# A minibinder for a metallo-beta-lactamase domain protein

Our target was a metallo-beta-lactamase domain-containing protein from Bacteroidota.

Target sequence: MKIKTFEFNPLGVNTYLLYDETGESVVVDAACFFPEEYNLLLDFLMDNNLVVKHLVNTHLHFDHIFGVNALASRFDLKLQAHRADVVLLENLPLQLQMFGINTETDYRPEIGSFLEEGDLVSFGNQQLKVLHLPGHSPGSIVLYNEKAKKILVGDVLFNGSIGRTDLLGGSFEQLTEGIRTKLFILPDETEVYPGHGPKTTIGQEREFNPFVGTKGYTYR

Starting binder: MTRKERLKREFRRLYYLLEALQSPGSPRFKRYFPDDIDPETRERLAVRVRKMMRQIWQELIQL

Structure prediction before any mutation:
């Protein structure tokens, strides 16, 4: 499985394009906001003869959804996400107004199906196992490709940090417990693809993460 | 570095400052305000930071 990373919008969200030798692909956290960002994604798909089979969001915070409706319309697809994050969409107009973002554009995604713990997202020769890992948001999910040793974690775990837990439906205890019991049990070499910033590994964060790691936990 | 890149970086800096102002007692809040600030000053600063962030976002849209 190959991963193309795009850093989109002013908040620097990592949009991931997952693909393999079959040409089938998945877009994760379609955060493109500016027209040149949307076109960059489309150009990469054309240049590599890729077909988008799924649109998946790790969670439904406003900065991760800007491009969902444009891409859903372009590919005749609907978003897949966890139902527990639907409540976040009720406040979306207020969040956009807070930043002066044009509300004439409807950024609210239409969800075609809900993903739950243990579900599989399949494309080409790949399978992504869905893990429900709330605490940053109530419906945060992680996408794990065990065979490829790659995991997309949204804003659950970062290189040297974890997601904030003070927003609607957040819980520090729930997030840190989920990271330790569902992520830190994975092989050390498992590559972690976060919603912001650089990739890391399970081994690196288990040892050194300031919030959940063995050495970091000792310093608190 | 382009004007667009500088504005994006400034927006992110303001976003982290706003996050700190919304989470009094957090480690990030204590880094910005080691002597603490009263709740009224904290709210007034948060309003100003949101206004600056809106202005930057509108400028980015026009670029």
């Amino acid at each position: 499985m190959k991963i193309k990373t795009f850093e989109f919008n002013p908040l620097g969200v990592n949009t991931y394009l997952l693909y393999d030798e079959t040409g089938e692909s998945v877009v994760v956290d379609a955060a493109c906001f500016f027209p040149e960002e949307y076109n960059l994604l489309l150009d990469f798909l054309m240049d590599n003869n890729l077909v988008v089979k799924h649109l998946v969001n790790t969670h439904l915070h406003f900065d991760h959804i800007f491009g969902v409706n444009a891409l859903a319309s372009r590919f005749d697809l609907k978003l897949q996400a966890h139902r527990a994050d639907v409540v976040l969409l009720e406040n979306l107009p207020l969040q956009l107004q807070m930043f002066g973002i044009n509300t004439e554009t409807d950024y609210r995604p239409e969800i075609g199906s809900f993903l739950e713990e243990g579900d599989l997202v399949s494309f080409g020769n790949q399978q992504l196992k869905v893990l429900h890992l709330p605490g940053h948001s109530p419906g945060s999910i992680v996408l794990y490709n065990e065979k490829a040793k790659k995991i997309l974690v949204g804003d659950v775990l970062f290189n040297g940090s974890i997601g904030r837990t003070d927003l609607l439906g957040g819980s520090f205890e729930q997030l840190t417990e989920g990271i330790r019991t569902k992520l830190f049990i994975l092989p050390d070499e498992t590559e972690v693809y976060p919603g912001h910033g650089p990739k890391t590994t399970i081994g690196q964060e288990r040892e050194f993460n300031p919030f959940v790691g063995t050495k970091g936990y000792t310093y608190r | 570095m382009t004007r667009k890149e500088r504005l994006k970086r400034e927006f992110r800096r303001l976003y982290y400052l706003l996050e700190a102002l919304q989470s009094p007692g957090s480690p990030r809040f204590k880094r910005y305000f080691p002597d603490d600030i009263d709740p009224e000053t904290r709210e007034r600063l948060a309003v100003r930071v949101r206004k600056m962030m809106r202005q930057i976002w509108q400028e980015l849209i026009q670029l």

All structures and binding effects here were computed by a model, not measured.

## Around the target's M98 and N102

We began in the binder's third helix with R50Q, at an arginine that rested against the target's M98. Given this mutation, the binder was predicted to bind better. The glutamine hydrogen-bonded to the backbone of M98, while the binder's F11 and R54 made new contacts along the target's G100 to N102. A compact amide may have let that stretch settle against the binder. This variant became the reference, the design to build on and compare against.

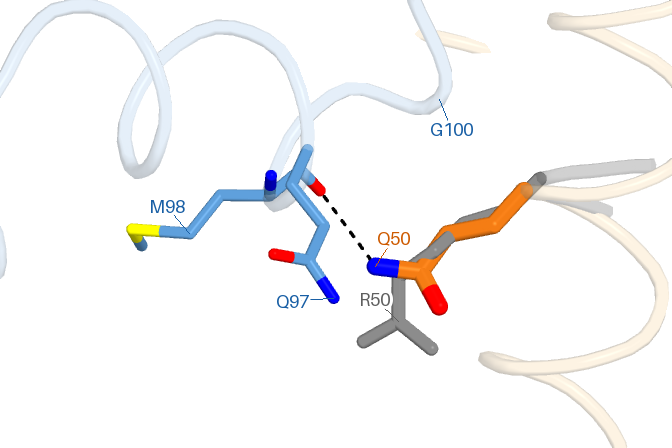
R50Q, with the old side chain gray, the new one orange, and the target's Q97, M98 and G100 blue. Here and below, any dashes link polar atoms that lie close in one sampled model; the description keeps to bonds found in a majority of the models.

Next came R31K in helix 2 with Q58K in helix 3. R31 had no lasting contact with the target, whereas Q58 hydrogen-bonded to its backbone at N102. The computed outcome was a complex of about the same stability. Neither lysine found a steady partner, but the binder's W57 picked up a bond to that backbone, perhaps compensating. The reference stayed.

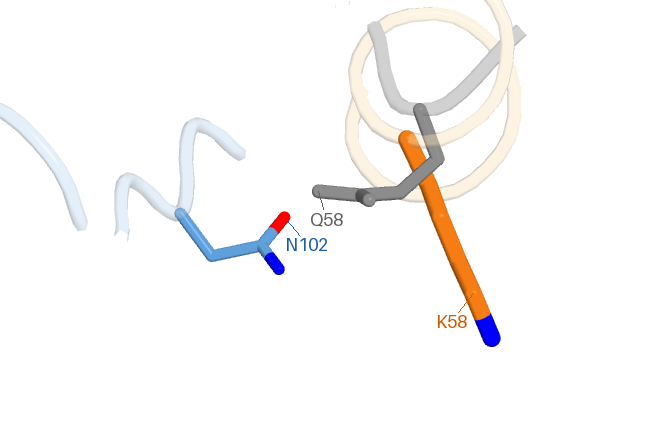
Q58K beside the target's N102.

## Helix 1 and its neighbors

K8Y and Q22L came together, toward opposite ends of helix 1. K8 lay against the target's P10 and F34, while Q22 only grazed its M98, F99, R164 and D166. I'd call the pair a predicted winner for binding. Y8 covered the target's N9, P10 and F34 and hydrogen-bonded to E37, and L22 met the target's M98. Both plausibly buried more nonpolar surface, though this variant couldn't divide the credit. Both entered the reference.

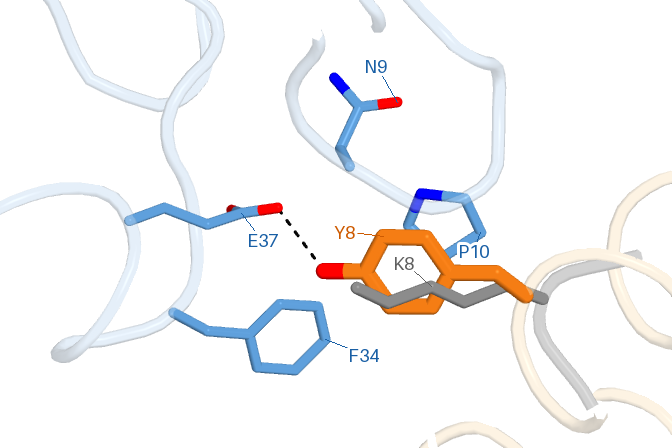
K8Y with the target's N9, P10, F34 and E37.

F11R and L18K changed the middle of that helix, where F11 touched the target's P10 and I101, and L18 its F99. For this binder, the pair severely hindered predicted binding. The model couldn't place the variant reliably, so there were no new contacts to interpret. My inference was that positive charges were poor substitutes for hydrophobic side chains facing a nonpolar surface. Neither was kept.

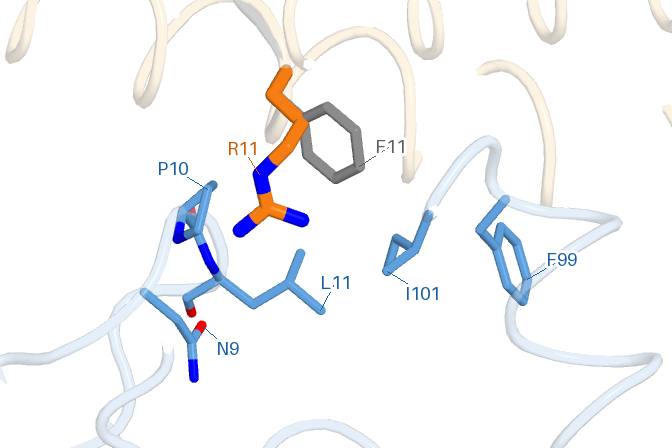
F11R, with the variant overlaid on the earlier design's pose, near the target's P10, L11, F99 and I101.

E19N replaced a helix 1 glutamate that leaned on the target's F99 and formed a salt bridge with its R164. With this mutation, the binder was expected to bind much as before. Asparagine still touched F99 and hydrogen-bonded to R164, and the binder's F11 gained the target's L11. Those contacts may have offset the lost charge. The reference retained glutamate.

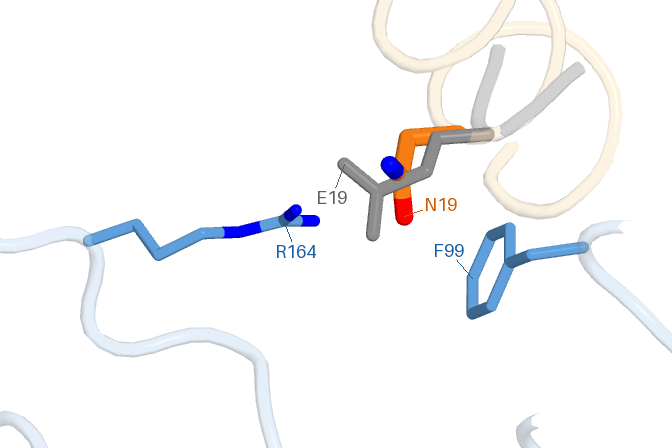
E19N with the target's F99 and R164.

The following variant changed that glutamate again, combining E19D with W57T. From helix 3, W57 spanned the target's P10, F33, F34 and I101. The modelled outcome was a greatly destabilized complex. D19 kept the salt bridge but left F99, and T57 reached only F33. I suspected the loss of the broad indole ring, although this pair alone couldn't establish that. The variant was dropped.

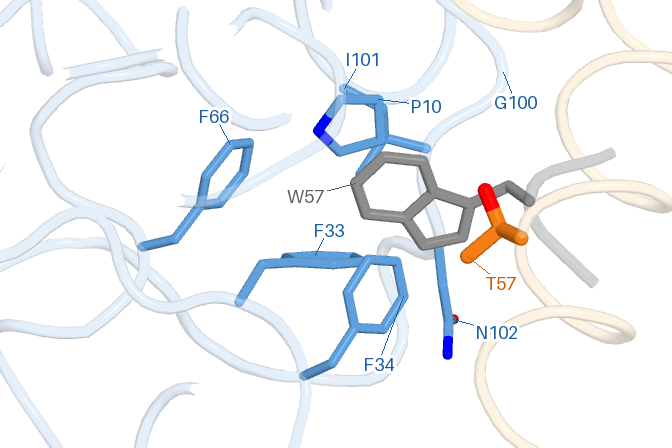
W57T among target residues including P10, F33, F34 and I101.

Y15F removed the hydroxyl from a helix 1 tyrosine nestled against the target's L11, F62 and F99. I'd call this one neutral for predicted binding. Phenylalanine kept the same partners, suggesting that the ring did the work and the hydroxyl added little. The reference was unchanged.

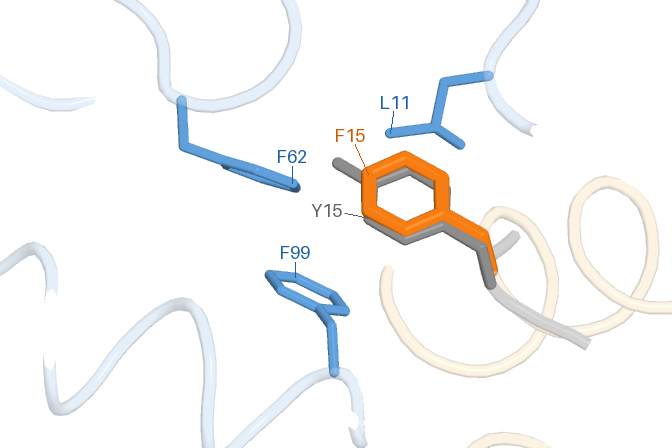
Y15F with the target's L11, F62 and F99.

Then L18K appeared alone, replacing the leucine against the target's F99. In this binder, it hindered computed binding. The lysine merely brushed the target's M98, and neighboring contacts shifted: the binder's F11 traded I101 for L11 and F99, and its Y15 lost F62. A charge probably sat badly beside the target's F99. The setback was smaller than with F11R included, suggesting that the arginine had done additional harm. Leucine stayed.

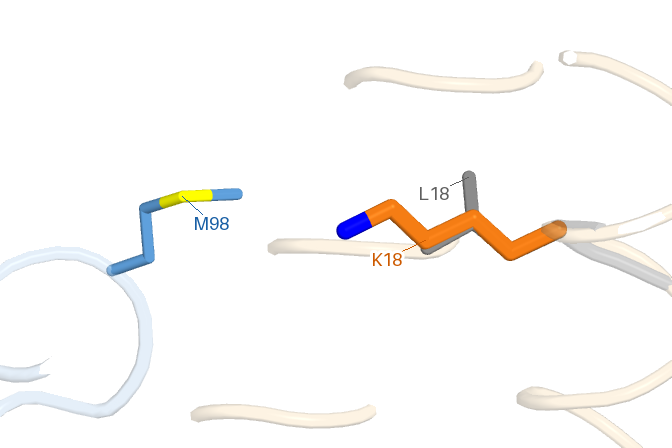
L18K near the target's M98, with the old binder overlaid on the new pose.

## The ends of helix 1

Y8N replaced the tyrosine that contacted the target's N9, P10, F34 and E37. Given asparagine here, the binder was predicted to bind worse. Only the P10 contact survived. The short amide apparently could neither cover F34 nor reach E37, which argued that tyrosine contributed in its own right. The mutation was discarded.

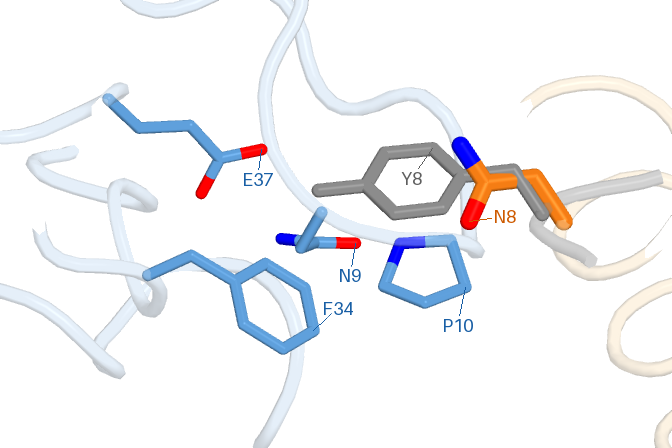
Y8N with the target's N9, P10, F34 and E37.

At the helix's other end, L22P replaced the leucine resting on the target's M98. The predicted outcome was a far less stable complex. Proline made no lasting contact, and the binder's F11, E19 and Q50 each lost an interaction too. Proline lacks a backbone amide hydrogen and restricts the chain's geometry, so it may have distorted the helix end and shifted the wider interface. The reference kept leucine.

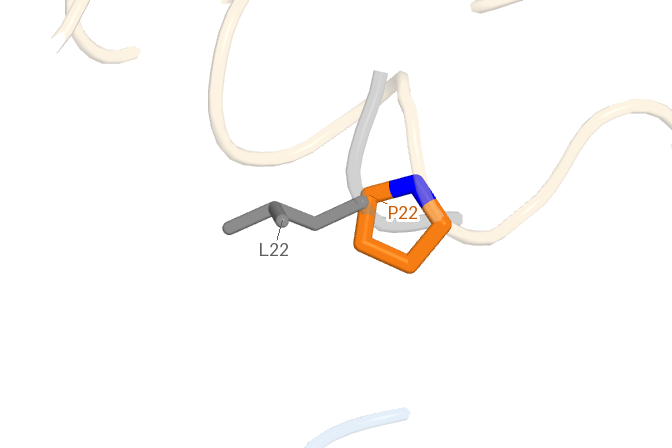
L22P, with the old binder overlaid on the new pose and no target residue near enough to draw.

Y8V returned to the tyrosine lying across the target's N9, P10 and F34 and bonded to E37. I'd call it a heavy loser for predicted binding. Valine touched only P10, and the binder's W57 lost F34, despite some new contacts elsewhere. Asparagine had kept the same single partner, so local contacts didn't explain the larger penalty. The disturbance at W57 may have contributed. Tyrosine remained.

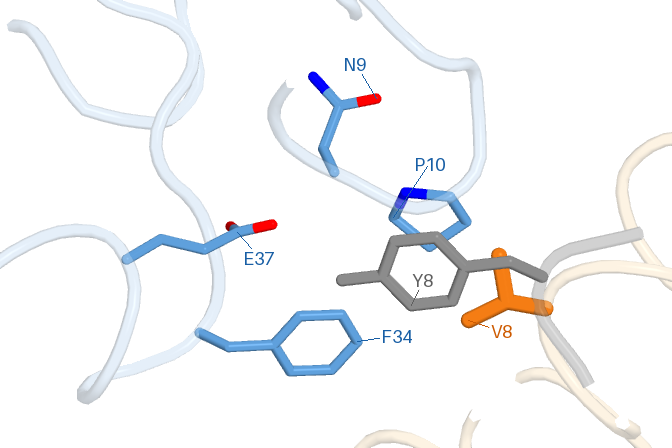
Y8V with the target's N9, P10, F34 and E37.

## The target's R164 loop and the binder's third helix

E19D now came alone, shortening the glutamate that met the target's F99 and R164. For this binder, it helped predicted binding. Aspartate gave up F99 but preserved the salt bridge. Since the similarly sized, uncharged asparagine had been neutral, short reach combined with negative charge may have suited R164, though the contacts alone didn't explain the gain. This also pointed to W57T as the trouble in the earlier pair. D19 joined the reference.

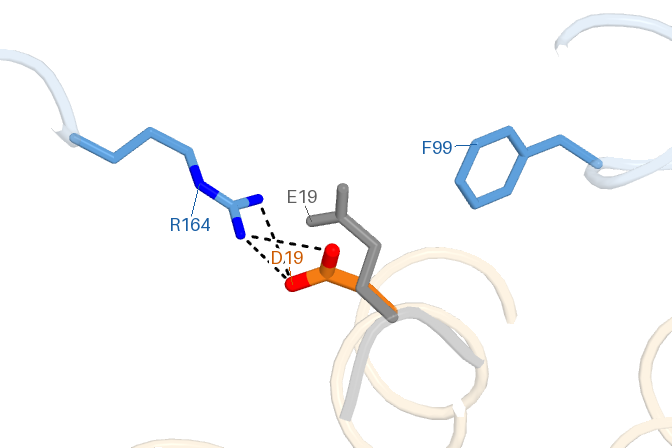
E19D with the target's F99 and R164.

In helix 3, R54Q replaced an arginine lying against the target's G100. With glutamine there, the binder was expected to bind about equally well. The G100 contact persisted, so it apparently didn't require a positive charge. The reference kept arginine.

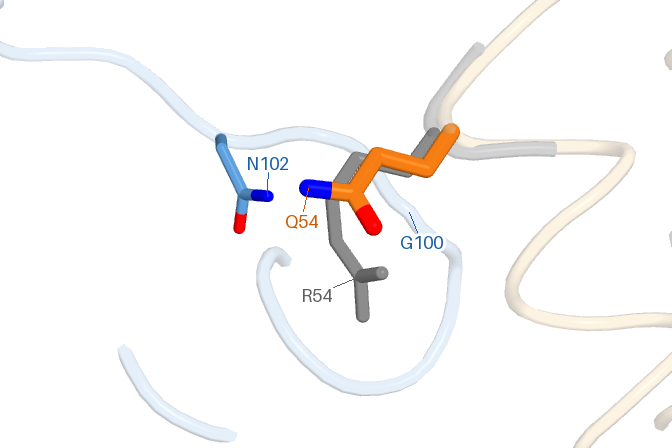
R54Q beside the target's G100 and N102.

W57H and I61W lay farther along that helix. W57 covered the target's P10, F33, F34 and I101, while I61 only skimmed its F33, F34 and N102. The computed outcome was a strongly destabilized complex. Histidine kept F33 and I101 and gained N102, including a backbone hydrogen bond, but lost P10 and F34. W61 lay against the target's F33, F34 and P35. A tryptophan one turn along seemingly couldn't replace the original, although neither mutation was tested alone. Both were rejected.

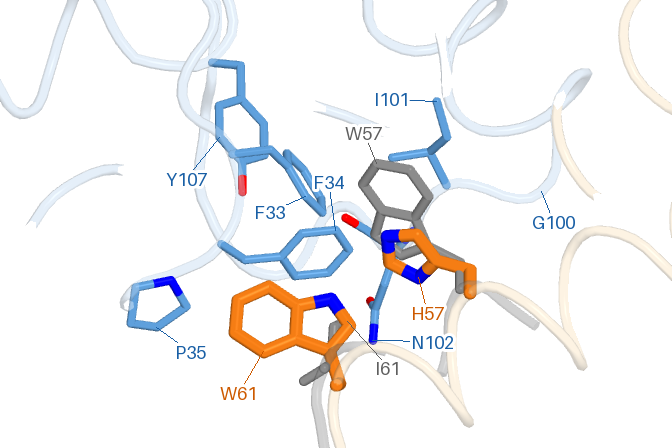
W57H and I61W among target residues including F33, F34, P35, I101 and N102.

S26Y was paired with R54Q. S26, in a binder loop, had no steady partner, and R54 touched the target's G100. I'd call this pair a predicted loser for binding. Y26 reached the target's D166, and Q54 touched G100 and N102, so the contacts offered no clear explanation. Because R54Q alone had been neutral, suspicion fell on S26Y or the combination, perhaps through strain in the loop. The reference stood.

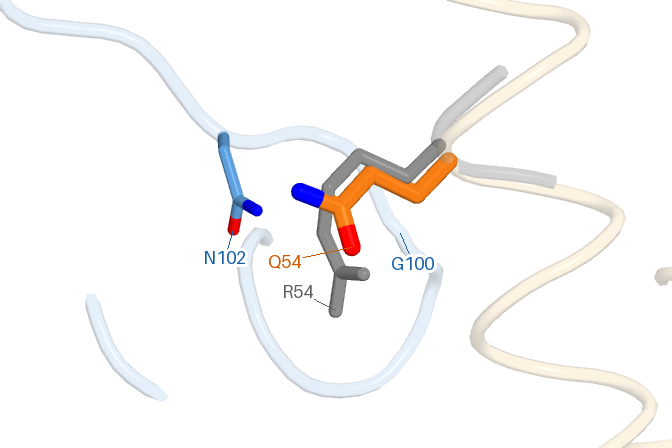
R54Q with the target's G100 and N102.

## The whole interface

The best design carried K8Y, E19D, Q22L and R50Q. It was predicted to bind far better than the starting binder, with a confidently modelled interface.

Final binder: MTRKERLYREFRRLYYLLDALLSPGSPRFKRYFPDDIDPETRERLAVRVQKMMRQIWQELIQL

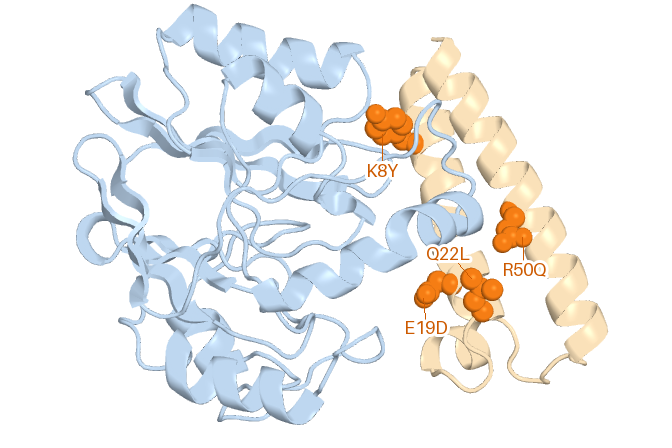
The final complex, with the target pale blue, the binder pale orange, and side chains that differ from the start as orange spheres.

So what did this target want? The predictions favored broad aromatic side chains over its P10 and F34, supplied by the binder's Y8 and W57. They favored a nonpolar face along helix 1, with F11, either tyrosine or phenylalanine at 15, and leucines at 18 and 22, covering target residues such as L11, M98, F99 and I101. Beside that face, they preferred compact polar partners: aspartate at 19 for the target's R164, and glutamine at 50 for its M98 backbone. Binder positions 31, 54 and 58 tolerated the polar swaps tried.

The changes to avoid, by these predictions, were smaller side chains at 8 and probably 57, positive charge at 18 and probably 11, proline at 22, and possibly tyrosine at 26. Above all, they favored keeping the aromatic and leucine packing intact, since new contacts at the edges did not make up for its loss.